Changing an antibody Fv against a bacterial anti-sigma factor antagonist

The target is a bacterial anti-sigma factor antagonist, or possibly one domain of it: MDTQIRTEQGIDIITLHGHLDTRSSPAVQAAVLPRVTAKGKMILDLREVSYMSSAGLRVLLSLYRHTSNQQGALVLVGVSEEIRDTMEITGFWNFFTACASMDEALRILGSESA

The starting antibody Fv, numbered sequentially along each chain: VH: EVKLHQSGAELVNPGASVKISCKAPGYTHRLQFLEWVKQRPGHGLEWIGEIYINISFANYNEKFKDKATFTADTSSNTAYMQLSSLTSDDSAVYYCAKYFDGYWGQGTTVTVSS VL: DIELTQSPSSMYASLGERVTITCKASQDIYNYLNWFQQKPGKSPKTLIYHTDKLEDGVPSRFSGSGSGQDYSLIISSLEFEDMGIYYCLQAYGDTSTFGGGTKLELK

This is the structural model for those sequences.
């Protein structure tokens, strides 16, 4: 698992590469949770994430919870069909904002000025 | 102000089970998180775990995973905690809470008779 | 498991005094620390979330600070209604841990 962090237009972009599983989840959590801020905007770029276990899903839920509690916004980019199916089965999919491209994610968060 | 309303006090025999309810009034389109907390007389607060009311997902403190079971009724926005195989150590006040919203239930006293 | 050590376990203070209660975590918790007040016979009440954010309706004499493993709750000028037990809670990740509590009594 590799994690890259950058900021564009006041939006934190966190890019993950590899598997989001029991082994990688602690490091991913330590990369994403500290960056949640009051009314902050975040993109979690999952285009290079090939697998997500239940441990990975718990990281997403934790990220959702803390983002929501701080009135922030979170967009997921490039969720694979397999990962989407898992999120739909567990009932989580409809609570997340997801899109296929980084450009779309930036437009969503750029138009959300409040 | 949203309030968490818990079921009433319980006097139960050792070895029995008890089920505590926690109702959060109002409507929500967001994923809801509810925490369960134990407080024995003269003791501090202990985190039992949390439940996501909108979906079938619960996260337990390892200490309580064989003692507590969380369920929810999404249509009534009500969470439940069942405590099994009761002993005197289970005699306590049990709270439900939404920490980040600042809401705490009134508490449910469970007394396990000798 | 993330452990929280609250200090002191109990204390006496006079009206108008500045009170500081500390909470030390066994690892970095990235400011995911909350403070609660519990008065005798009452449910806990949220005072502060995310280290330094005051909950609505909480008097401004309460404040929080800290980072990393070290966090503090400060009451700038103690009032009679502030007696009770104070708890910290870490909410980093998907598990939570309460501190042992600090009983605050009037001198």
């Amino acid at each position: 698992m590799d994690t890259q962090i950058r900021t564009e237009q006041g939006i934190d972009i966190i890019t993950l590469h590899g598997h989001l599983d029991t082994r990688s989840s602690p490091a991913v959590q330590a990369a994403v949770l500290p960056r949640v801020t009051a009314k902050g905007k975040m993109i979690l770029d999952l285009r290079e994430v090939s697998y997500m276990s239940s441990a990975g899903l718990r990281v997403l839920l934790s990220l959702y919870r803390h983002t929501s509690n701080q009135q922030g916004a979170l967009v997921l980019v490039g969720v694979s069909e397999e990962i989407r199916d898992t999120m739909e089965i567990t009932g989580f999919w409809n609570f997340f904002t997801a899109c296929a491209s980084m450009d779309e994610a930036l437009r969503i968060l750029g138009s959300e000025s409040a | 102000e949203v309030k968490l309303h818990q079921s009433g006090a319980e006097l139960v025999n050792p070895g029995a089970s008890v089920k505590i309810s926690c109702k959060a009034p109002g409507y929500t389109h967001r994923l809801q998180f509810l925490e369960w907390v134990k407080q024995r007389p003269g003791h501090g607060l202990e985190w039992i775990g949390e439940i996501y009311i909108n979906i079938s997902f619960a996260n337990y403190n390892e200490k309580f995973k064989d003692k507590a079971t969380f369920t929810a009724d999404t249509s009534s926005n009500t969470a439940y905690m069942q405590l099994s195989s009761l002993t005197s150590d289970d005699s306590a006040v049990y709270y439900c809470a939404k920490y980040f919203d600042g809401y705490w239930g009134q508490g449910t006293t469970v007394t396990v008779s000798s | 498991d993330i452990e929280l050590t609250q200090s002191p376990s109990s204390m006496y203070a006079s009206l108008g005094e500045r009170v500081t209660i500390t909470c030390k975590a066994s690892q970095d918790i990235y400011n995911y620390l909350n403070w609660f007040q519990q008065k005798p016979g009452k449910s806990p009440k949220t005072l502060i979330y995310h280290t330094d954010k005051l909950e609505d309706g909480v008097p401004s004499r309460f404040s929080g600070s800290g980072s990393g493993q070290d966090y503090s709750l400060i009451i700038s000028s103690l009032e009679f209604e502030d007696m009770g037990i104070y708890y910290c809670l870490q909410a980093y990740g998907d598990t939570s841990t309460f501190g042992g509590g600090t009983k605050l009594e009037l001198k």

Every structure here is a computer model, and every effect on binding is predicted from those models rather than measured.

Is binding better with lysine in place of light-chain Tyr30? No, it is predicted to be far worse. In the starting Fv, which remains the working design, this CDR-L1 tyrosine rests against the target's Pro34. With lysine, no reliable binding pose emerges. A flexible, charged side chain is probably a poor substitute for a flat ring against proline.

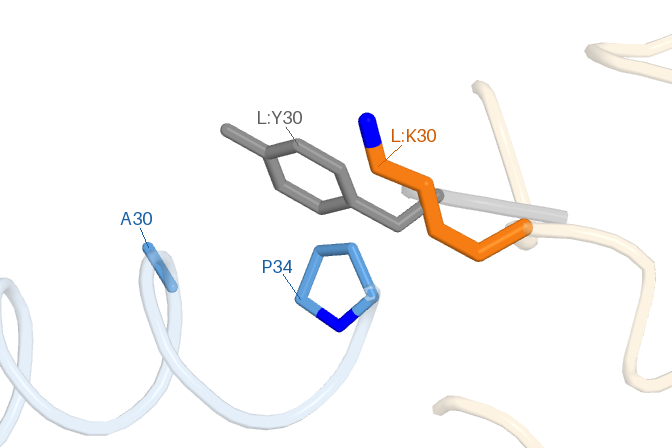
Lysine in place of light-chain Tyr30 near the target's Ala30 and Pro34, with the old side chain gray, the new one orange and target residues blue. Here and below, any dashes link polar atoms that lie close in one sampled model; the discussion ignores those that don't recur across predictions.

Does leucine in place of heavy-chain Ile53 make a better binder? No, the two are on par in the prediction. Neither side chain keeps steady contact with the target from this CDR-H2 position, which may explain the indifference. Heavy-chain Phe100 picks up contact with the target's Arg65, but isoleucine stays.

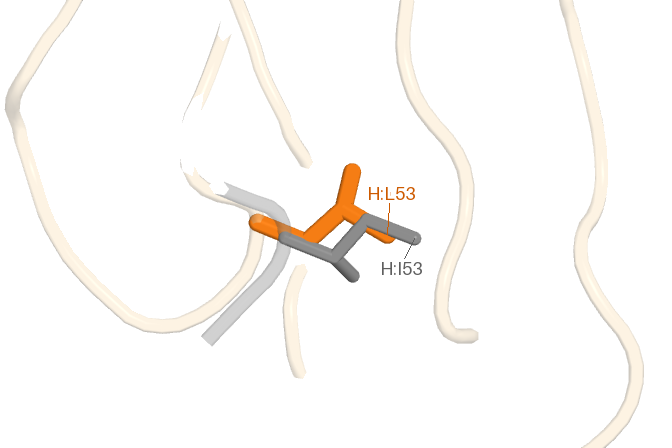
Leucine in place of heavy-chain Ile53, with no target residue close enough to draw.

Would a candidate with isoleucine in place of heavy-chain Asn54 be preferred? No, the working design is predicted to bind better. Both residues lie against the target's Phe95 from CDR-H2. Despite a new hydrogen bond at light-chain Tyr92, the backbone bonds from heavy-chain Leu31 and light-chain Gly93 to the target's Tyr64 and Arg65 disappear. The branched side chain may disturb how the loops sit.

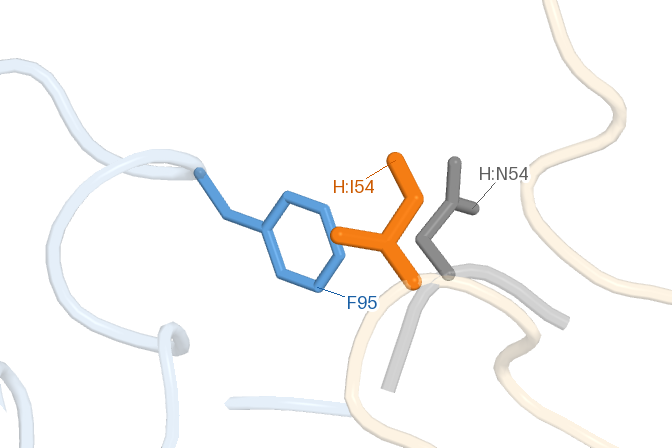
Isoleucine in place of heavy-chain Asn54, beside the target's Phe95.

Would passing over isoleucine in place of light-chain Ala91 mean missing a better binder? Yes, predicted binding improves, and this becomes the working design. The CDR-L3 residue keeps its backbone hydrogen bond to the target's His66 and now also packs against it, apparently filling space that alanine left empty. Heavy-chain Ile55 and Phe100 gain contacts too, while light-chain His50 leaves the target's Gln70.

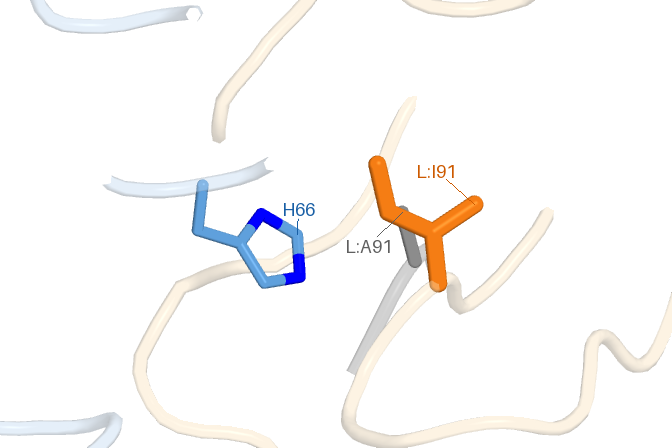
Isoleucine in place of light-chain Ala91, beside the target's His66.

Does binding improve with tryptophan in place of heavy-chain Phe57, methionine in place of heavy-chain Phe100 and glutamine in place of light-chain Tyr30? No, predicted binding falls sharply, with no dependable pose. The original rings cover much of the site: Phe57 meets the target's Leu57, Arg58, Leu61 and Phe92, Phe100 its Arg65, His66 and Asn69, and Tyr30 its Pro34. The blame cannot be divided, though replacing Tyr30 was already costly alone.

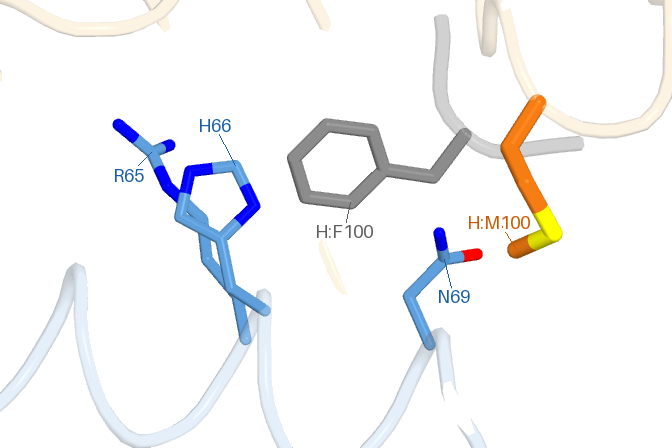
Methionine in place of heavy-chain Phe100, laid onto the earlier pose near the target's Arg65, His66 and Asn69.

Is leucine in place of heavy-chain Arg30 an upgrade? No, the prediction makes it a sidegrade. In CDR-H1, arginine leans on the target's Ser68, whereas leucine only grazes its Tyr64 and Phe95. The positive charge seems dispensable here, but with no advantage to leucine, arginine stays.

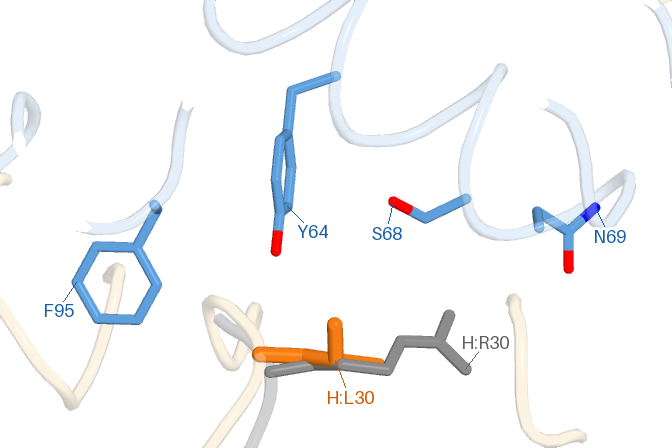
Leucine in place of heavy-chain Arg30, near the target's Tyr64, Ser68, Asn69 and Phe95.

Is binding better with proline in place of heavy-chain Asn54, valine in place of heavy-chain Ile55 and serine in place of light-chain Gly93? Yes, it is predicted to be better, and all three enter the working design. Pro54 still meets the target's Phe95, and Val55 its Gly91, Phe92 and Phe95. Ser93, like the glycine, makes only glancing contact. Heavy-chain Tyr52 gains the target's Phe92, while heavy-chain Phe57 leaves its Arg58 and Leu61. Proline may stiffen CDR-H2 against this hydrophobic patch, but no single change can take the credit.

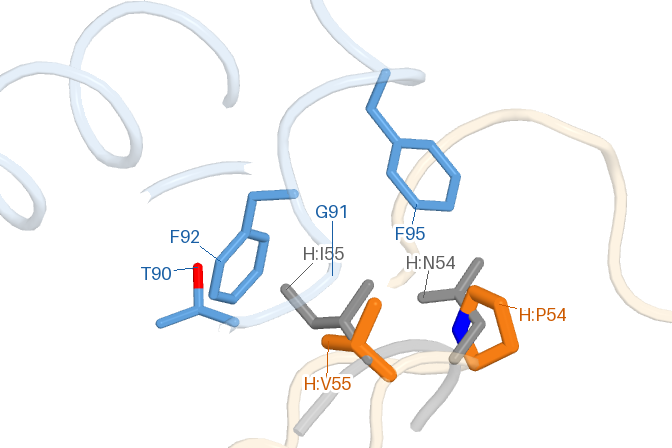
Proline and valine in place of heavy-chain Asn54 and Ile55, near the target's Thr90, Gly91, Phe92 and Phe95.

Does phenylalanine in place of light-chain Tyr92 make a better binder? No, a poorer one is predicted. The CDR-L3 ring still lies on the target's Leu33, and the backbone still bonds to its Gln29. Without the hydroxyl, however, the hydrogen bond to the backbone of the target's Ala30 is gone, which is the likely cost. Tyrosine stays.

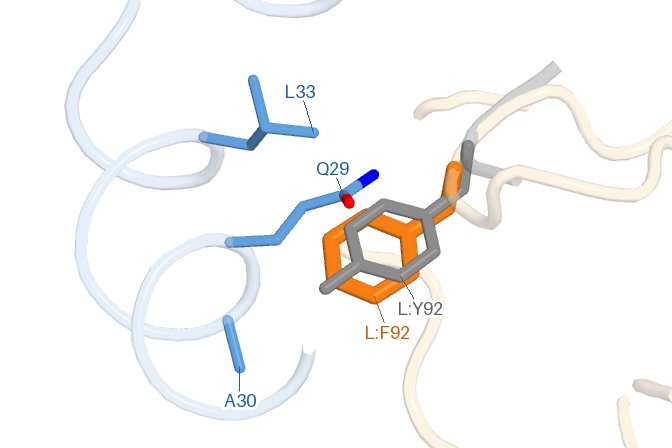
Phenylalanine in place of light-chain Tyr92, near the target's Gln29, Ala30 and Leu33.

Would a heavy chain with isoleucine in place of His29, phenylalanine in place of Tyr52 and lysine in place of Pro54 be preferred? No, the working design is predicted to bind far better. Position 29 loses its faint touch on the target's Phe95, and Lys54 gives up packing there to skim its Asn94. Phe52 keeps the target's Leu61 but trades Phe92 for Phe95. Heavy-chain Leu31 also leaves the target's Tyr64 and Phe92, suggesting that the changes jointly loosen the hydrophobic contact.

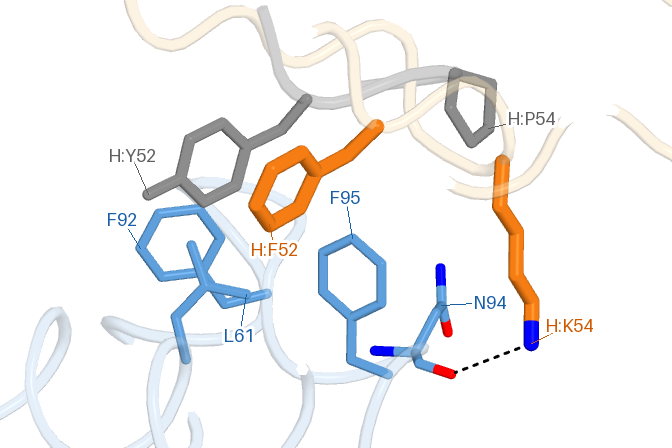
Phenylalanine and lysine in place of heavy-chain Tyr52 and Pro54, near the target's Leu61, Phe92, Asn94 and Phe95.

Would skipping a heavy chain with aspartate in place of Tyr52, isoleucine in place of Val55 and glutamate in place of Asp101 mean missing a better binder? No, predicted binding drops steeply. Asp52 loses the ring's contacts with the target's Leu61 and Phe92, and Ile55 retains only Phe92. Position 101, in CDR-H3, has no steady contact either way. Isoleucine served at 55 earlier, so a charge facing hydrophobic residues is the main suspect, though untested alone.

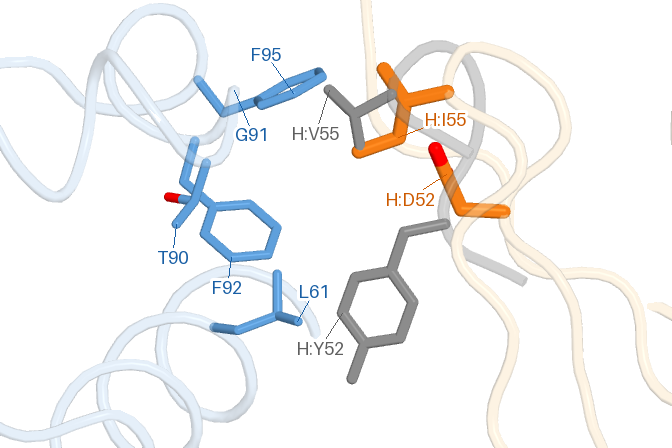
Aspartate and isoleucine in place of heavy-chain Tyr52 and Val55, near the target's Leu61, Gly91, Phe92 and Phe95.

Compared with the working design, does glutamine in place of heavy-chain Asn59 improve binding? No, predicted binding is about level. The longer CDR-H2 side chain forms a hydrogen bond with the target's Arg58, which asparagine did not steadily reach, but heavy-chain Val55 slips off the target's Phe95. Gain and loss may cancel, and asparagine stays.

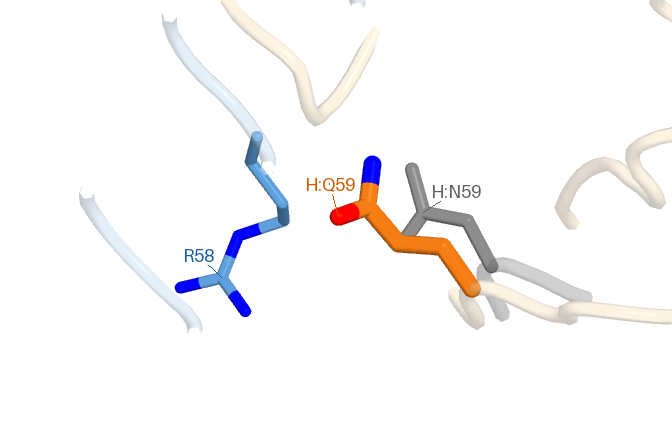
Glutamine in place of heavy-chain Asn59, beside the target's Arg58.

Is methionine in place of light-chain Glu55 an upgrade? No, it is a predicted downgrade. Neither residue holds contact with the target from this CDR-L2 position. Yet heavy-chain Leu31 loses its hydrogen bond to the target's Tyr64, and both it and heavy-chain Tyr52 leave the target's Phe92. The contacts do not explain how the effect travels.

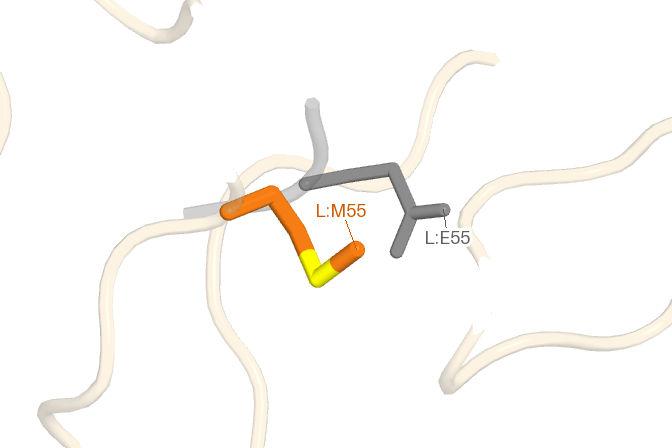
Methionine in place of light-chain Glu55, with no target residue close enough to draw.

Is binding better with a heavy chain carrying isoleucine in place of Leu31, leucine in place of Phe57 and glutamate in place of Asn59? No, it is predicted to be much worse. Leu31 nestled against the target's Tyr64, Phe92 and Phe95 from CDR-H1, and isoleucine holds none of them. Leu57 keeps the target's Phe92 and adds Arg58. Glu59 forms a salt bridge with that arginine, but light-chain Asp94 loses its own, so the new pairing seems merely to replace an old one.

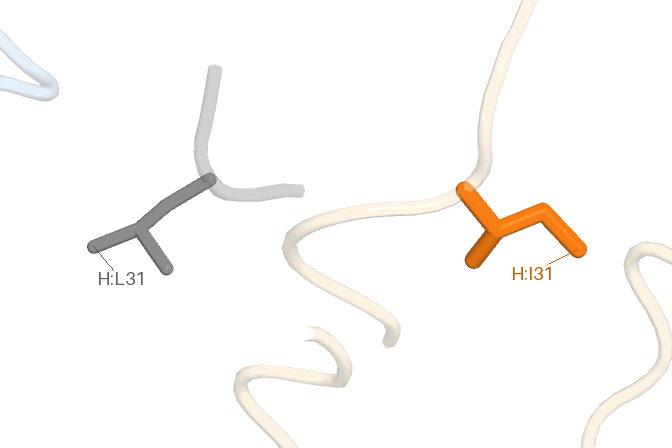
Isoleucine in place of heavy-chain Leu31, with the old binder laid onto the new pose and no target residue close enough to draw.

Do valine in place of heavy-chain Leu31, leucine in place of heavy-chain Asn59 and glutamine in place of light-chain Tyr32 make a better binder? No, a far poorer one is predicted. Val31 and Leu59 make no steady contact. Gln32 keeps the hydrogen bond to the backbone of the target's Leu33 but swaps packing on Leu33 and His66 for contact with Gln70. The pose shifts, and heavy-chain Glu35 loses its salt bridge to the target's Arg65. Shortening side chains at both ends of the site may unseat the antibody.

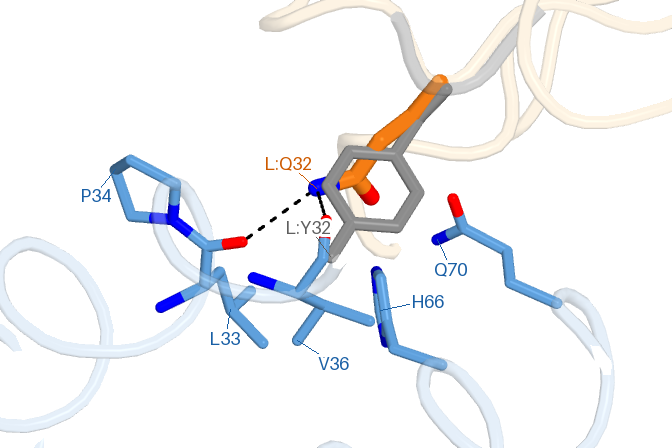
Glutamine in place of light-chain Tyr32, with the old binder laid onto the new pose, near the target's Leu33, His66 and Gln70.

Would a heavy chain with valine in place of Phe33 and leucines in place of Val55 and Phe57 be preferred? No, the prediction strongly favors the working design. The leucines preserve their predecessors' contacts, but Val33, in CDR-H1, keeps only the target's Arg65 and loses Tyr64. Heavy-chain Leu31 and Tyr52 lose contacts as well. The missing ring at 33 may leave a gap, although this candidate cannot isolate it.

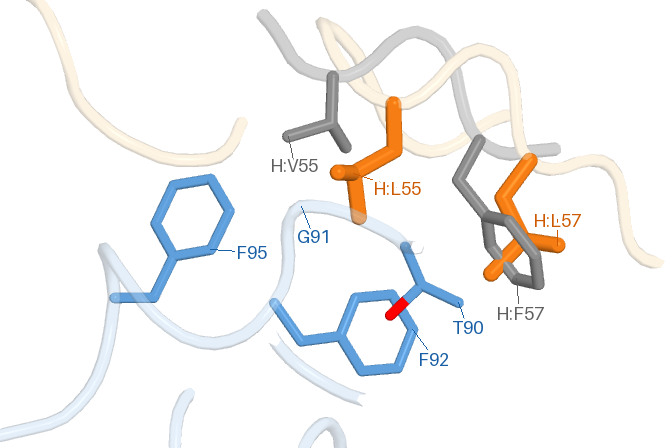
Leucines in place of heavy-chain Val55 and Phe57, near the target's Thr90, Gly91, Phe92 and Phe95.

Would leaving out aspartate in place of heavy-chain Glu50 mean missing a better binder? No, predicted binding declines greatly. The CDR-H2 glutamate forms a salt bridge with the target's Arg65. Aspartate has the same charge but makes no steady contact, presumably because it is one carbon shorter. Heavy-chain Leu31 also leaves the target's Tyr64 and Phe92, and new packing by heavy-chain Tyr52 and Phe57 does not compensate.

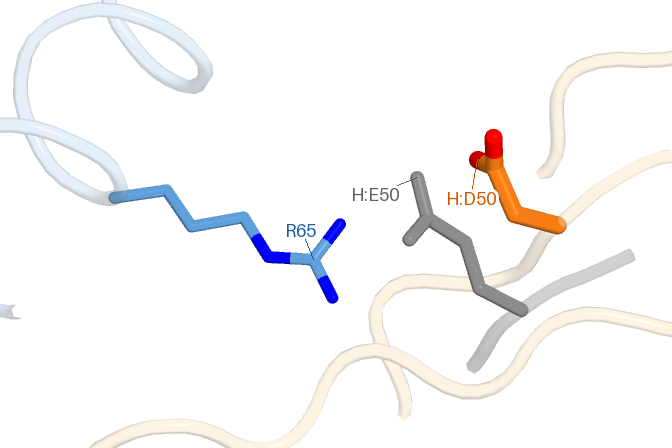
Aspartate in place of heavy-chain Glu50, beside the target's Arg65.

Does binding improve with a heavy chain carrying serine in place of His29, aspartate in place of Leu31 and valine in place of Phe100? No, predicted binding is far weaker. Ser29 loses a marginal contact, and Asp31 trades leucine's aromatic neighbours for a salt bridge to the target's Arg65. In CDR-H3, Val100 keeps the target's Asn69 but not Arg65 or His66, and light-chain Ile91 loses its hydrogen bond to His66. Another acid at Arg65 apparently cannot repay so much lost packing.

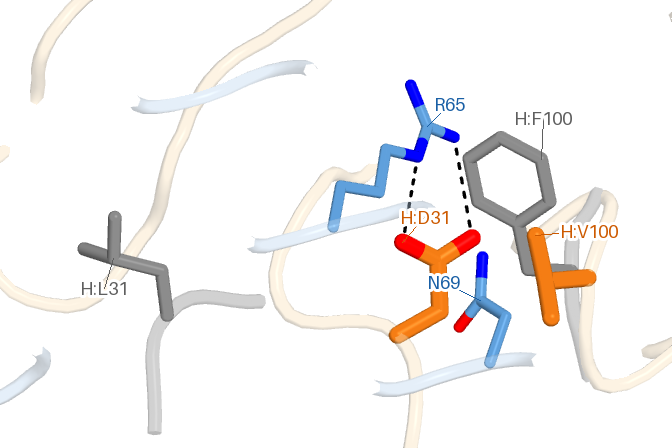
Aspartate and valine in place of heavy-chain Leu31 and Phe100, with the old binder laid onto the new pose, near the target's Arg65 and Asn69.

The best design overall carries heavy-chain Pro54 and Val55 with light-chain Ile91 and Ser93. It is predicted to bind far better than the starting Fv, with a confidently modelled interface.

Its sequence is: VH: EVKLHQSGAELVNPGASVKISCKAPGYTHRLQFLEWVKQRPGHGLEWIGEIYIPVSFANYNEKFKDKATFTADTSSNTAYMQLSSLTSDDSAVYYCAKYFDGYWGQGTTVTVSS VL: DIELTQSPSSMYASLGERVTITCKASQDIYNYLNWFQQKPGKSPKTLIYHTDKLEDGVPSRFSGSGSGQDYSLIISSLEFEDMGIYYCLQIYSDTSTFGGGTKLELK

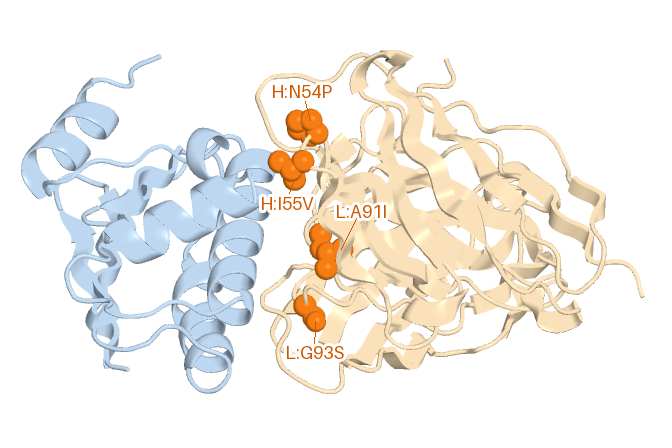
The whole final complex, with the target pale blue, the binder pale orange and side chains that differ from the start as orange spheres.

What does this target want from a binder? Against its hydrophobic Leu61, Tyr64, Phe92 and Phe95, the predictions favor heavy-chain Leu31, rings at heavy-chain 33, 52 and 57, and compact Pro54 and Val55, though most of that evidence comes from combined changes. Its Arg65 is best met by heavy-chain Glu35 and Glu50, where reach matters as well as charge, and its Arg58 pairs with light-chain Asp94. Around its His66, the models favor the bulk of light-chain Ile91 alongside light-chain Tyr32 and heavy-chain Phe100. Its stretch from Gln29 to Pro34 suits light-chain tyrosines, including the ring at 30 and the hydroxyl at 92.

The predictions argue against shortening heavy-chain Glu50, replacing those rings and trading hydrophobic packing for charge. Every candidate that loses the hydrogen bond from heavy-chain Leu31 to the target's Tyr64 is predicted to bind worse. An added polar contact need not help, and even a residue with no steady target contact, such as light-chain Glu55, may not be free to change.